# Designing an antibody against archaemetzincin

Target, archaemetzincin from Sulfolobaceae (possibly one domain of it): MGLGDTLREPYLGISEKGSPEAPTKVLISLLNTVDREKLIRINQFINEEFKLQTFTKLEKEFLPISAFDWKELKYNEELILKRLDDRIASIRDNFLAIIFIGELNLIKPDNSRDYIYIVSTNTPEDNALKEIGRKLGSKLGLSSCDHECLMNPTSSSLTLCNSCKSKLKKG

Starting antibody Fv, numbered sequentially along each chain: VH: EVQLQQSGAELVRAGSSVKMSCKASGYDFTDYAMNWVKQRPGQGLEWIGYIFLIINDIKYNEKFKGKTTLTVDKSSSTAYMQLRSLTSEDSAVYFCARAYIDILYYHMDYWGQGTTLTVSS VL: DIQMTQTTSSLSASLGDRVTISCRASQDIDGFLNWYQQKPDGTVSLLIYYTSKLHSGVPSRFSGSGSGTDYSLTISNLEQEDIATYFCQQYDDLPLTFGGGTKLEIK

Here is the predicted structure of the unmutated complex.
Amino acid sequence: MGLGDTLREPYLGISEKGSPEAPTKVLISLLNTVDREKLIRINQFINEEFKLQTFTKLEKEFLPISAFDWKELKYNEELILKRLDDRIASIRDNFLAIIFIGELNLIKPDNSRDYIYIVSTNTPEDNALKEIGRKLGSKLGLSSCDHECLMNPTSSSLTLCNSCKSKLKKG
Amino acid sequence: EVQLQQSGAELVRAGSSVKMSCKASGYDFTDYAMNWVKQRPGQGLEWIGYIFLIINDIKYNEKFKGKTTLTVDKSSSTAYMQLRSLTSEDSAVYFCARAYIDILYYHMDYWGQGTTLTVSS
Amino acid sequence: DIQMTQTTSSLSASLGDRVTISCRASQDIDGFLNWYQQKPDGTVSLLIYYTSKLHSGVPSRFSGSGSGTDYSLTISNLEQEDIATYFCQQYDDLPLTFGGGTKLEIK
């Protein structure tokens, strides 16, 4: 009966966020096999901290061999993204962000795109969640934070502070 | 309220084609996958395939790939299924059903009333 | 394809009984299993999703359980409106597949 009870259940309907014109949806797509429990935790993190609906495409994308750097034994993120651009062009406007997840080691560029990025799960799981959360927070208009907060780059927190949460509600 | 209204019963000759419809209302048509399911008398349910517009994805059960074509008219929130080269094995009730899809869930939470197809020789 | 087996095709029970309908998968499906009810008029409804979660509006006398390859639907305190055929359905892998159904009759 109370609103609090409905807020505890995942997928109790799509939450309405501030601006009705802004996308409130995130696509999660796979580059290779990723442990299902990690995917569940990533989906729950996005749903719970940001109140964003997630869509997960379980069909794996093909990682191009040309993106692999044999000297560093790592994938070049920029080359992967170039191959993915054409495949997402027709659906990009449906989503706030598109997150490609994979078990791989990456050479990261200095610059990044604001709506599409690649997250490796070969690192501690909290690092992947922090990367996702900070990118989504920035996309939603949050700045760096001085509190114990996900948006504080020196903090280990996986949660937004009350100030940052308030900024998202005003959206 | 969510409603899926399917087109009426069809009686068609073997060798011909048929196209049936499923009109959706009460929800955002692009946010759910529209599935099609076949039920022959005395047999179970067979999944045919889906269209999922938000990610522009169409999937077919391999059994039906050469038999069926799934399409949508987004402006009217209507899904269509065409069956071709009809035989008596195609005589069945065909359901549309929307699915909520996420990492943990793929459940067909609302079903149309079914369209009965009878193929005569 | 993952095959789903409901070995009991027909089942009779009395009002007020507790009934269990079994469903077995040909491989571990990690709990990715739903239950549907088809009434005699042909109407199909979702009962239970993700092994044990009740769909909105489903009476609490329905419950689901299981893991791995073995799953079950339990109906406690049977009522007249429970006359139906019950199907399990896996969604661990495509194509989606259904069990053959268990027809429940009340004597």

The structures and binding effects described here may be plausible, but all are computed and none is measured.

## Variant 1

Q: What does heavy Ile54→Thr do in CDR-H2?

A: The calculation strongly disfavors it. Ile54 packs against target Lys25, Phe55, Asn94 and Phe95 and hydrogen-bonds to Asn94 through its backbone. With threonine, no reliable pose emerges. This largely hydrophobic patch probably needs more nonpolar surface than threonine offers.

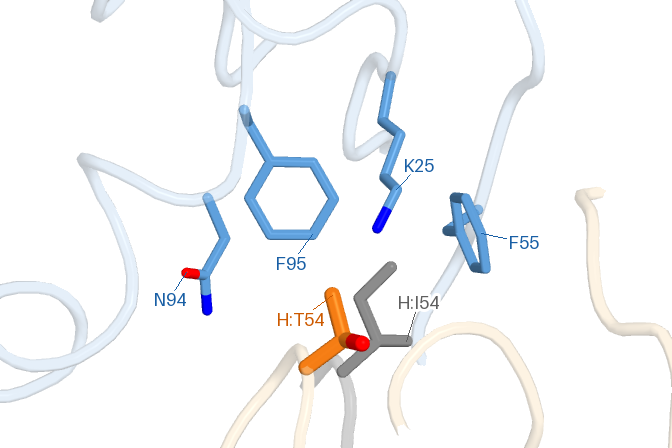
Heavy Ile54→Thr beside target Lys25, Phe55, Asn94 and Phe95, with the old side chain gray, the new one orange and the target blue. These views use one predicted model apiece and draw its polar contacts as dashes; only those that persist from model to model count as bonds in the text.

## Variant 2

Q: How does heavy Asp31→Tyr fare in CDR-H1?

A: It is a far poorer predicted binder than the start. Asp31 forms a salt bridge with target Lys25, which neutral tyrosine cannot replace, and the complex can no longer be modelled with confidence.

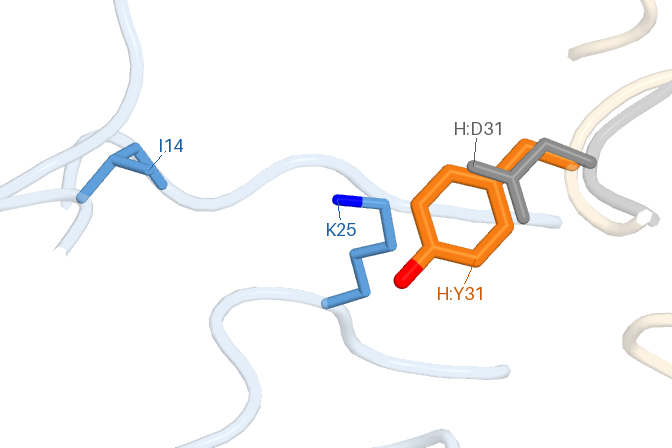
Heavy Asp31→Tyr with target Ile14 and Lys25.

## Variant 3

Q: What if heavy Ile54→Asn is paired with heavy Ile103→Met in CDR-H3?

A: The pair ranks far below the start. Ile103 rests against target Leu39, Ile40, Asn43 and Thr56, but the variant has no dependable pose. A polar residue at heavy 54 is again suspect, though the two effects cannot be separated.

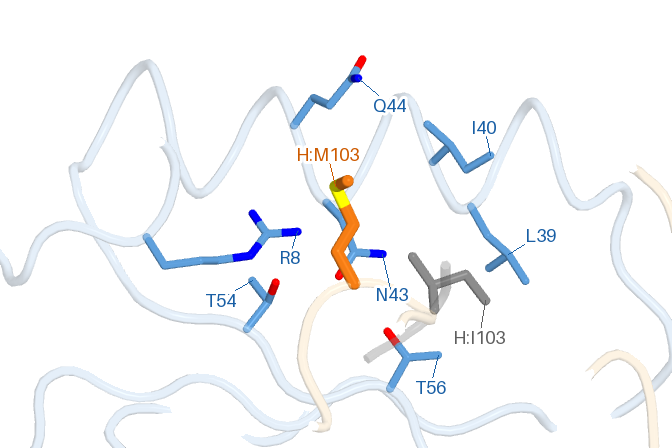
Heavy Ile103→Met near target Leu39, Ile40, Asn43 and Thr56.

## Variant 4

Q: What follows from heavy Ile55→Val in CDR-H2?

A: It is expected to enhance affinity and becomes the best design so far. Ile55 touches target Leu27 and Lys57, while valine keeps only Leu27. The pose shifts, and the backbone of heavy Ile103 gains a hydrogen bond to target Arg36. The shorter side chain may let the antibody settle more comfortably.

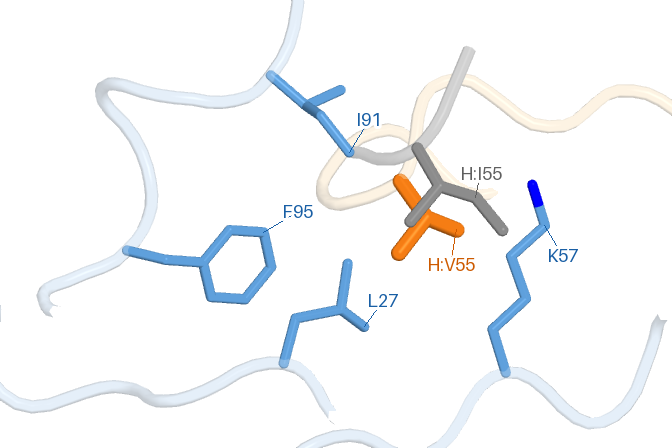
Heavy Ile55→Val among target Leu27, Lys57, Ile91 and Phe95.

## Variant 5

Q: With heavy Val55 in place, how do light Tyr50→His and Ser52→Gly in CDR-L2 compare?

A: Together they rank lower. Tyr50 hydrogen-bonds to the backbone of target Gly4, whereas the shorter histidine finds no lasting partner. Neither residue at light 52 holds a contact. As the pose moves, heavy Ile103 loses target Arg36 and Ile40, so the cost may extend beyond the mutated loop.

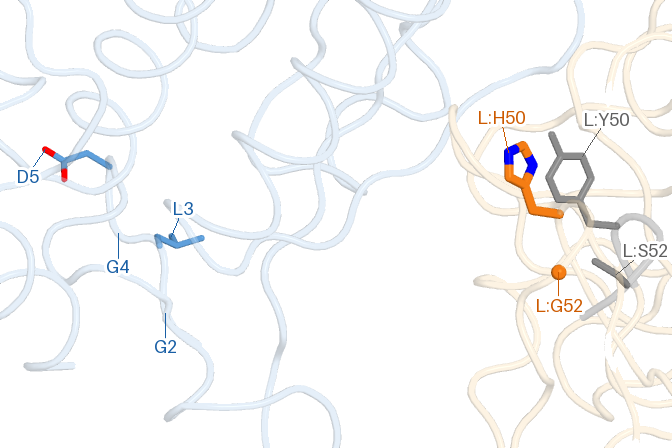
Light Tyr50→His and Ser52→Gly near target Gly2, Leu3, Gly4 and Asp5.

## Variant 6

Q: What is the effect of heavy Tyr100→Glu in CDR-H3?

A: It is expected to reduce affinity sharply. Tyr100 lies against target Pro10, a natural partner for an aromatic ring, while glutamate makes no stable contact. The shifted pose gains a salt bridge from light Asp92 to target Arg36, apparently too little to offset losing the ring and heavy Ile103's hydrogen bond.

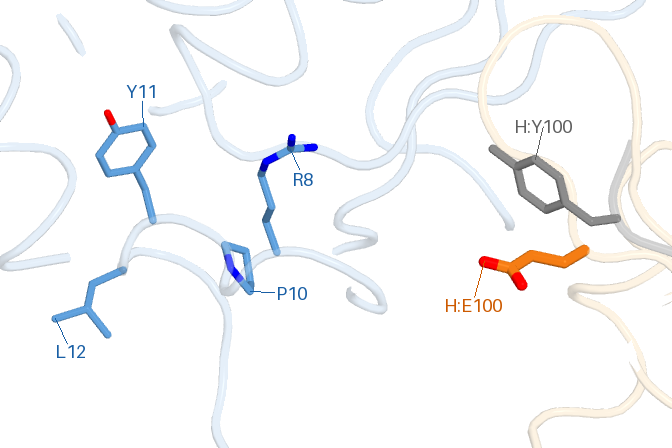
Heavy Tyr100→Glu near target Arg8, Pro10, Tyr11 and Leu12.

## Variant 7

Q: Where do heavy Phe52→Tyr in CDR-H2 and heavy Ile103→Val in CDR-H3 leave the design?

A: The calculation favors the pair, and both carry forward into the best design so far. Phe52 packs on target Phe55, while tyrosine only grazes Phe55 and Thr56. Val103 gives up target Arg36, Leu39, Ile40, Asn43 and Thr56 for Ile28. In the new pose, heavy Val55 trades target Leu27 for Lys57 and Phe95. The mutated residues' own contacts do not explain the gain, and neither mutation can be credited alone.

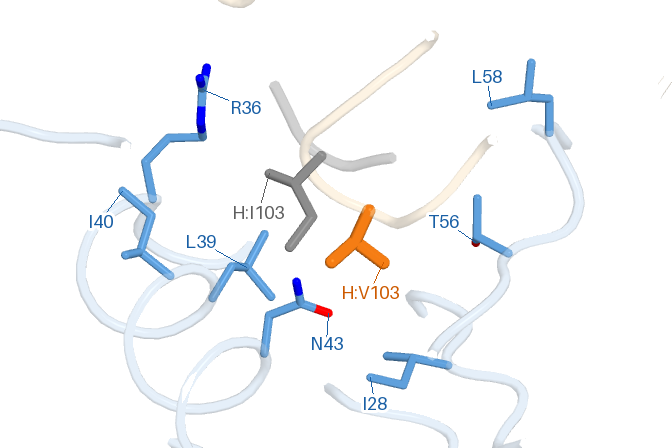
Heavy Ile103→Val with target Ile28, Arg36, Leu39, Ile40 and Asn43.

## Variant 8

Q: Does light Asp93→Glu in CDR-L3 change the prediction?

A: It ranks about level and is not kept. Asp93 only brushes target Lys60, and glutamate holds no contact, so this peripheral position probably contributes little.

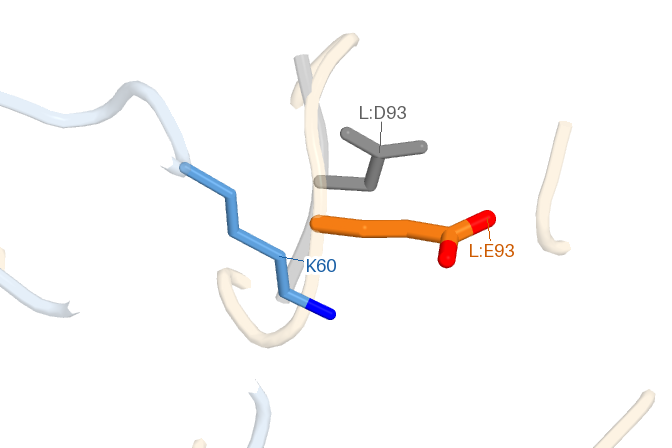
Light Asp93→Glu near target Lys60.

## Variant 9

Q: How does heavy Asp31→Tyr behave in the best design so far?

A: It is a poorer predicted binder. Tyrosine keeps the packing on target Lys25 and Phe55, but the salt bridge to Lys25 becomes a hydrogen bond. Heavy Asp28 also loses its bridge to that lysine, and heavy Tyr100 and Asp102 lose hydrogen bonds to target Thr54. As in variant 2, the negative charge seems to matter.

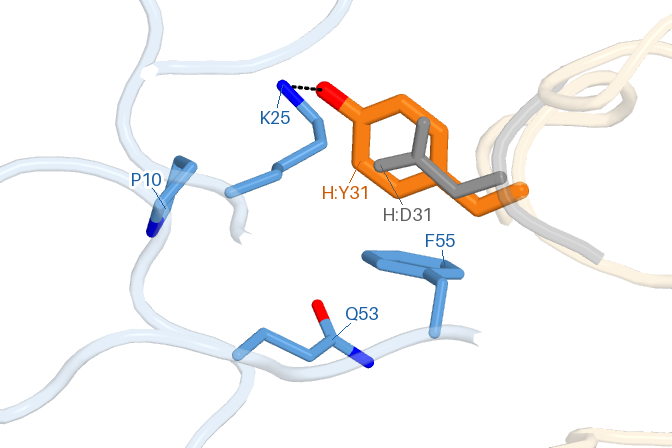
Heavy Asp31→Tyr beside target Lys25, Gln53 and Phe55.

## Variant 10

Q: What about light Phe32→Ile in CDR-L1?

A: Expected affinity is essentially unchanged, and Phe32 stays. Both side chains pack against target Arg36, suggesting that a ring is optional here. The pose shifts and heavy Tyr100 and Asp102 lose hydrogen bonds to target Thr54, so those bonds alone do not decide the outcome.

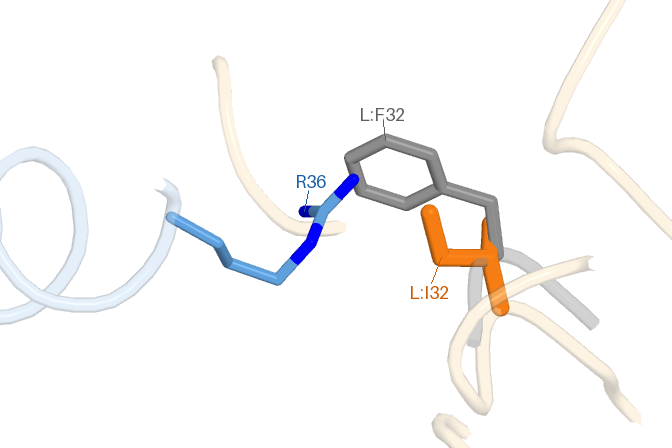
Light Phe32→Ile against target Arg36.

## Variant 11

Q: How does heavy Tyr100→Phe combine with light Tyr50→Arg?

A: The combination is disfavored by the calculation. In the current pose, Tyr100 packs on target Gln53 and hydrogen-bonds to Thr54, including its backbone. Phenylalanine, lacking the hydroxyl, packs on Gln53 and Phe55 without those bonds. Light Tyr50 skims target Arg36 and Ile40, and arginine skims only Ile40. Either mutation could be responsible.

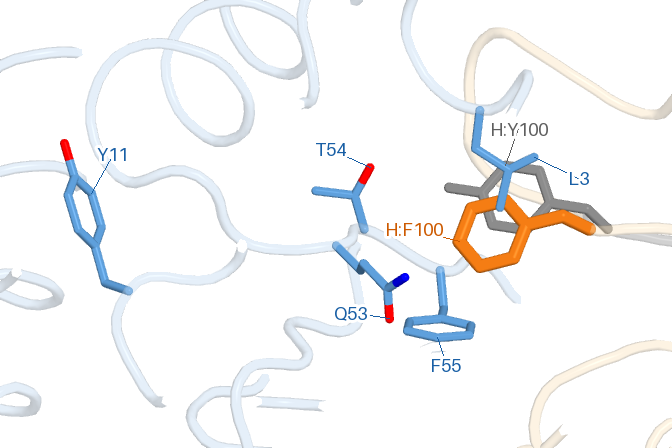
Heavy Tyr100→Phe near target Gln53, Thr54 and Phe55.

## Variant 12

Q: What comes of heavy Asp31→Gln with heavy Tyr32→Thr, both in CDR-H1?

A: This variant ranks much lower. Gln31 still packs on target Lys25 and Phe55, but the salt bridges from heavy 28 and 31 both disappear. Heavy 32 exchanges a faint touch on target Gln53 for packing on Ile14 as the pose shifts. Lost charge pairing is a likely contributor, though Thr32 may share the cost.

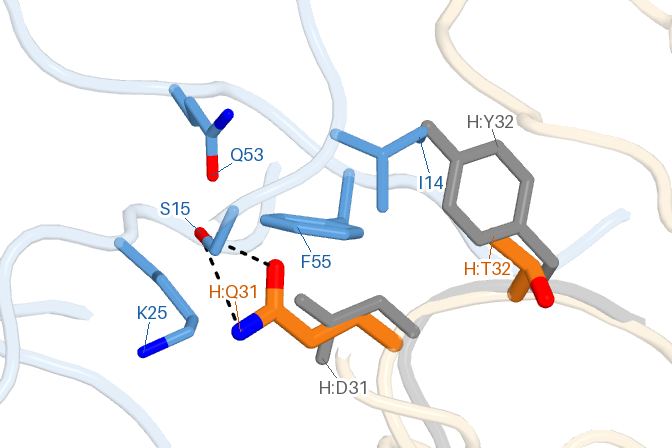
Heavy Asp31→Gln and Tyr32→Thr with target Ile14, Lys25, Gln53 and Phe55.

## Variant 13

Q: What does heavy Ile54→Phe do?

A: It is expected to reduce affinity greatly. Ile54 nestles against target Phe55, Asn94 and Phe95, while phenylalanine yields no trustworthy pose. Taken with the threonine and asparagine variants, this suggests that the site needs isoleucine's shape as well as its hydrophobicity.

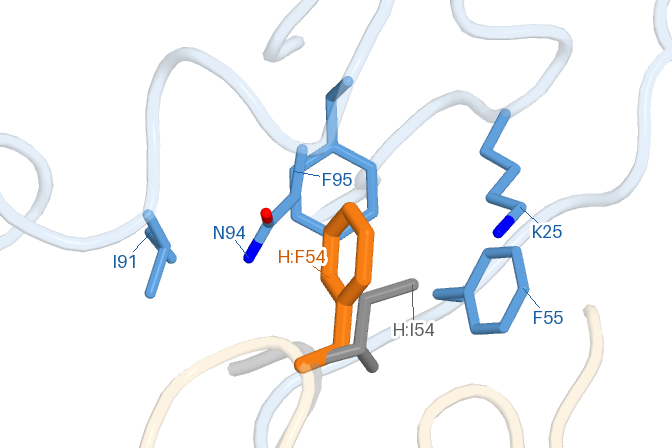
Heavy Ile54→Phe laid onto the earlier design's pose, beside target Phe55, Asn94 and Phe95.

## Variant 14

Q: How do heavy Ile101→Met and Asp102→Leu fare in CDR-H3?

A: They make a poorer predicted binder. Ile101 shares a backbone hydrogen bond with target Thr56 and packs on Leu58. Methionine packs along Thr56, Lys57 and Leu58 but loses the bond. Asp102 hydrogen-bonds to target Asn43 and Thr54, whereas leucine merely grazes Thr54 and Thr56. Nonpolar contact seems a poor substitute for this polar network.

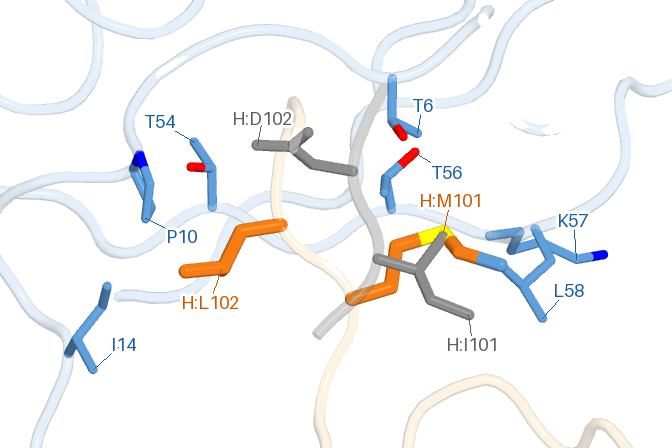
Heavy Ile101→Met and Asp102→Leu along target Thr54, Thr56, Lys57 and Leu58.

## Variant 15

Q: What happens with heavy Asp31→Trp and heavy Val55→Met?

A: The calculation heavily disfavors them. Tryptophan packs on target Lys25 and Phe55 but cannot form the salt bridge. Heavy 55 leaves target Lys57 and Phe95 for Leu27, Phe55 and Thr56 in a shifted pose. The lost charge and the added bulk may both contribute.

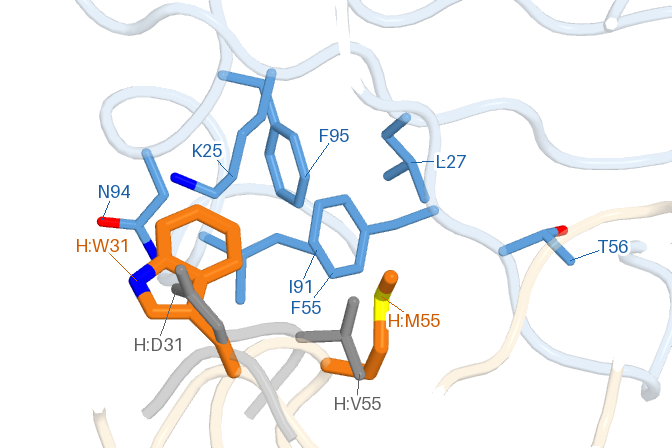
Heavy Asp31→Trp and Val55→Met with target Lys25, Leu27, Phe55, Thr56 and Phe95.

## Variant 16

Q: What of heavy Tyr50→Trp in CDR-H2 with heavy Tyr105→Leu in CDR-H3?

A: The pair ranks far lower. Both rings at heavy 50 pack on target Leu58, and heavy 105 loses only a glancing touch on target Gly4, which hardly explains the drop. The shifted pose may matter more, since heavy Tyr100 loses its packing on target Gln53 and a hydrogen bond to Thr54.

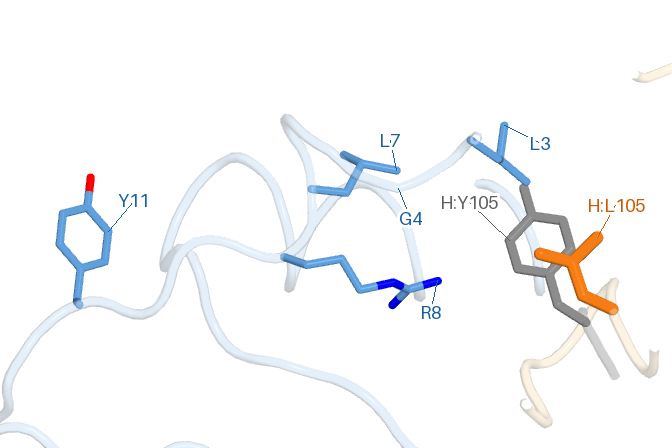
Heavy Tyr105→Leu near target Leu3, Gly4, Leu7 and Arg8.

## What the predictions favor

The overall best is variant 7, carrying heavy Phe52→Tyr, Ile55→Val and Ile103→Val. It ranks far above the start, with a moderately confident predicted interface.

Final sequence: VH: EVQLQQSGAELVRAGSSVKMSCKASGYDFTDYAMNWVKQRPGQGLEWIGYIYLIVNDIKYNEKFKGKTTLTVDKSSSTAYMQLRSLTSEDSAVYFCARAYIDVLYYHMDYWGQGTTLTVSS VL: DIQMTQTTSSLSASLGDRVTISCRASQDIDGFLNWYQQKPDGTVSLLIYYTSKLHSGVPSRFSGSGSGTDYSLTISNLEQEDIATYFCQQYDDLPLTFGGGTKLEIK

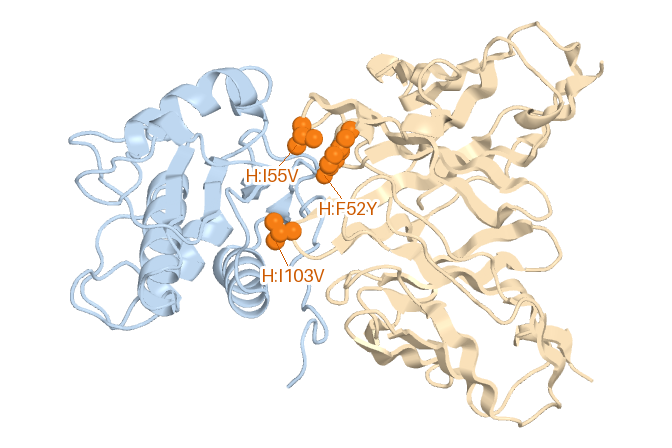
The whole final complex, with the target pale blue, the antibody pale orange and side chains that differ from the start as orange spheres.

The heavy chain carries most of the modelled interface. The predictions favor isoleucine at heavy 54 against target Phe55, Asn94 and Phe95, a compact valine beside it at 55, and aspartate at heavy 31, which joins heavy Asp28 in pairing with target Lys25.

In CDR-H3, they favor keeping Tyr100, Ile101 and Asp102 hydrogen-bonded to target Thr54, Thr56 and Asn43. Nonpolar heavy Val103 reaches target Ile28, and heavy Leu104 covers the helix at target Leu39, Ile40 and Asn43. Heavy Tyr52 and Val103 are supported only as a pair. On the light chain, position 32 accepts phenylalanine or isoleucine against target Arg36, and position 93 accepts either acid.

The changes to avoid, by these calculations, are polar or aromatic residues at heavy 54, neutral ones at heavy 31, and glutamate in place of the ring at heavy 100.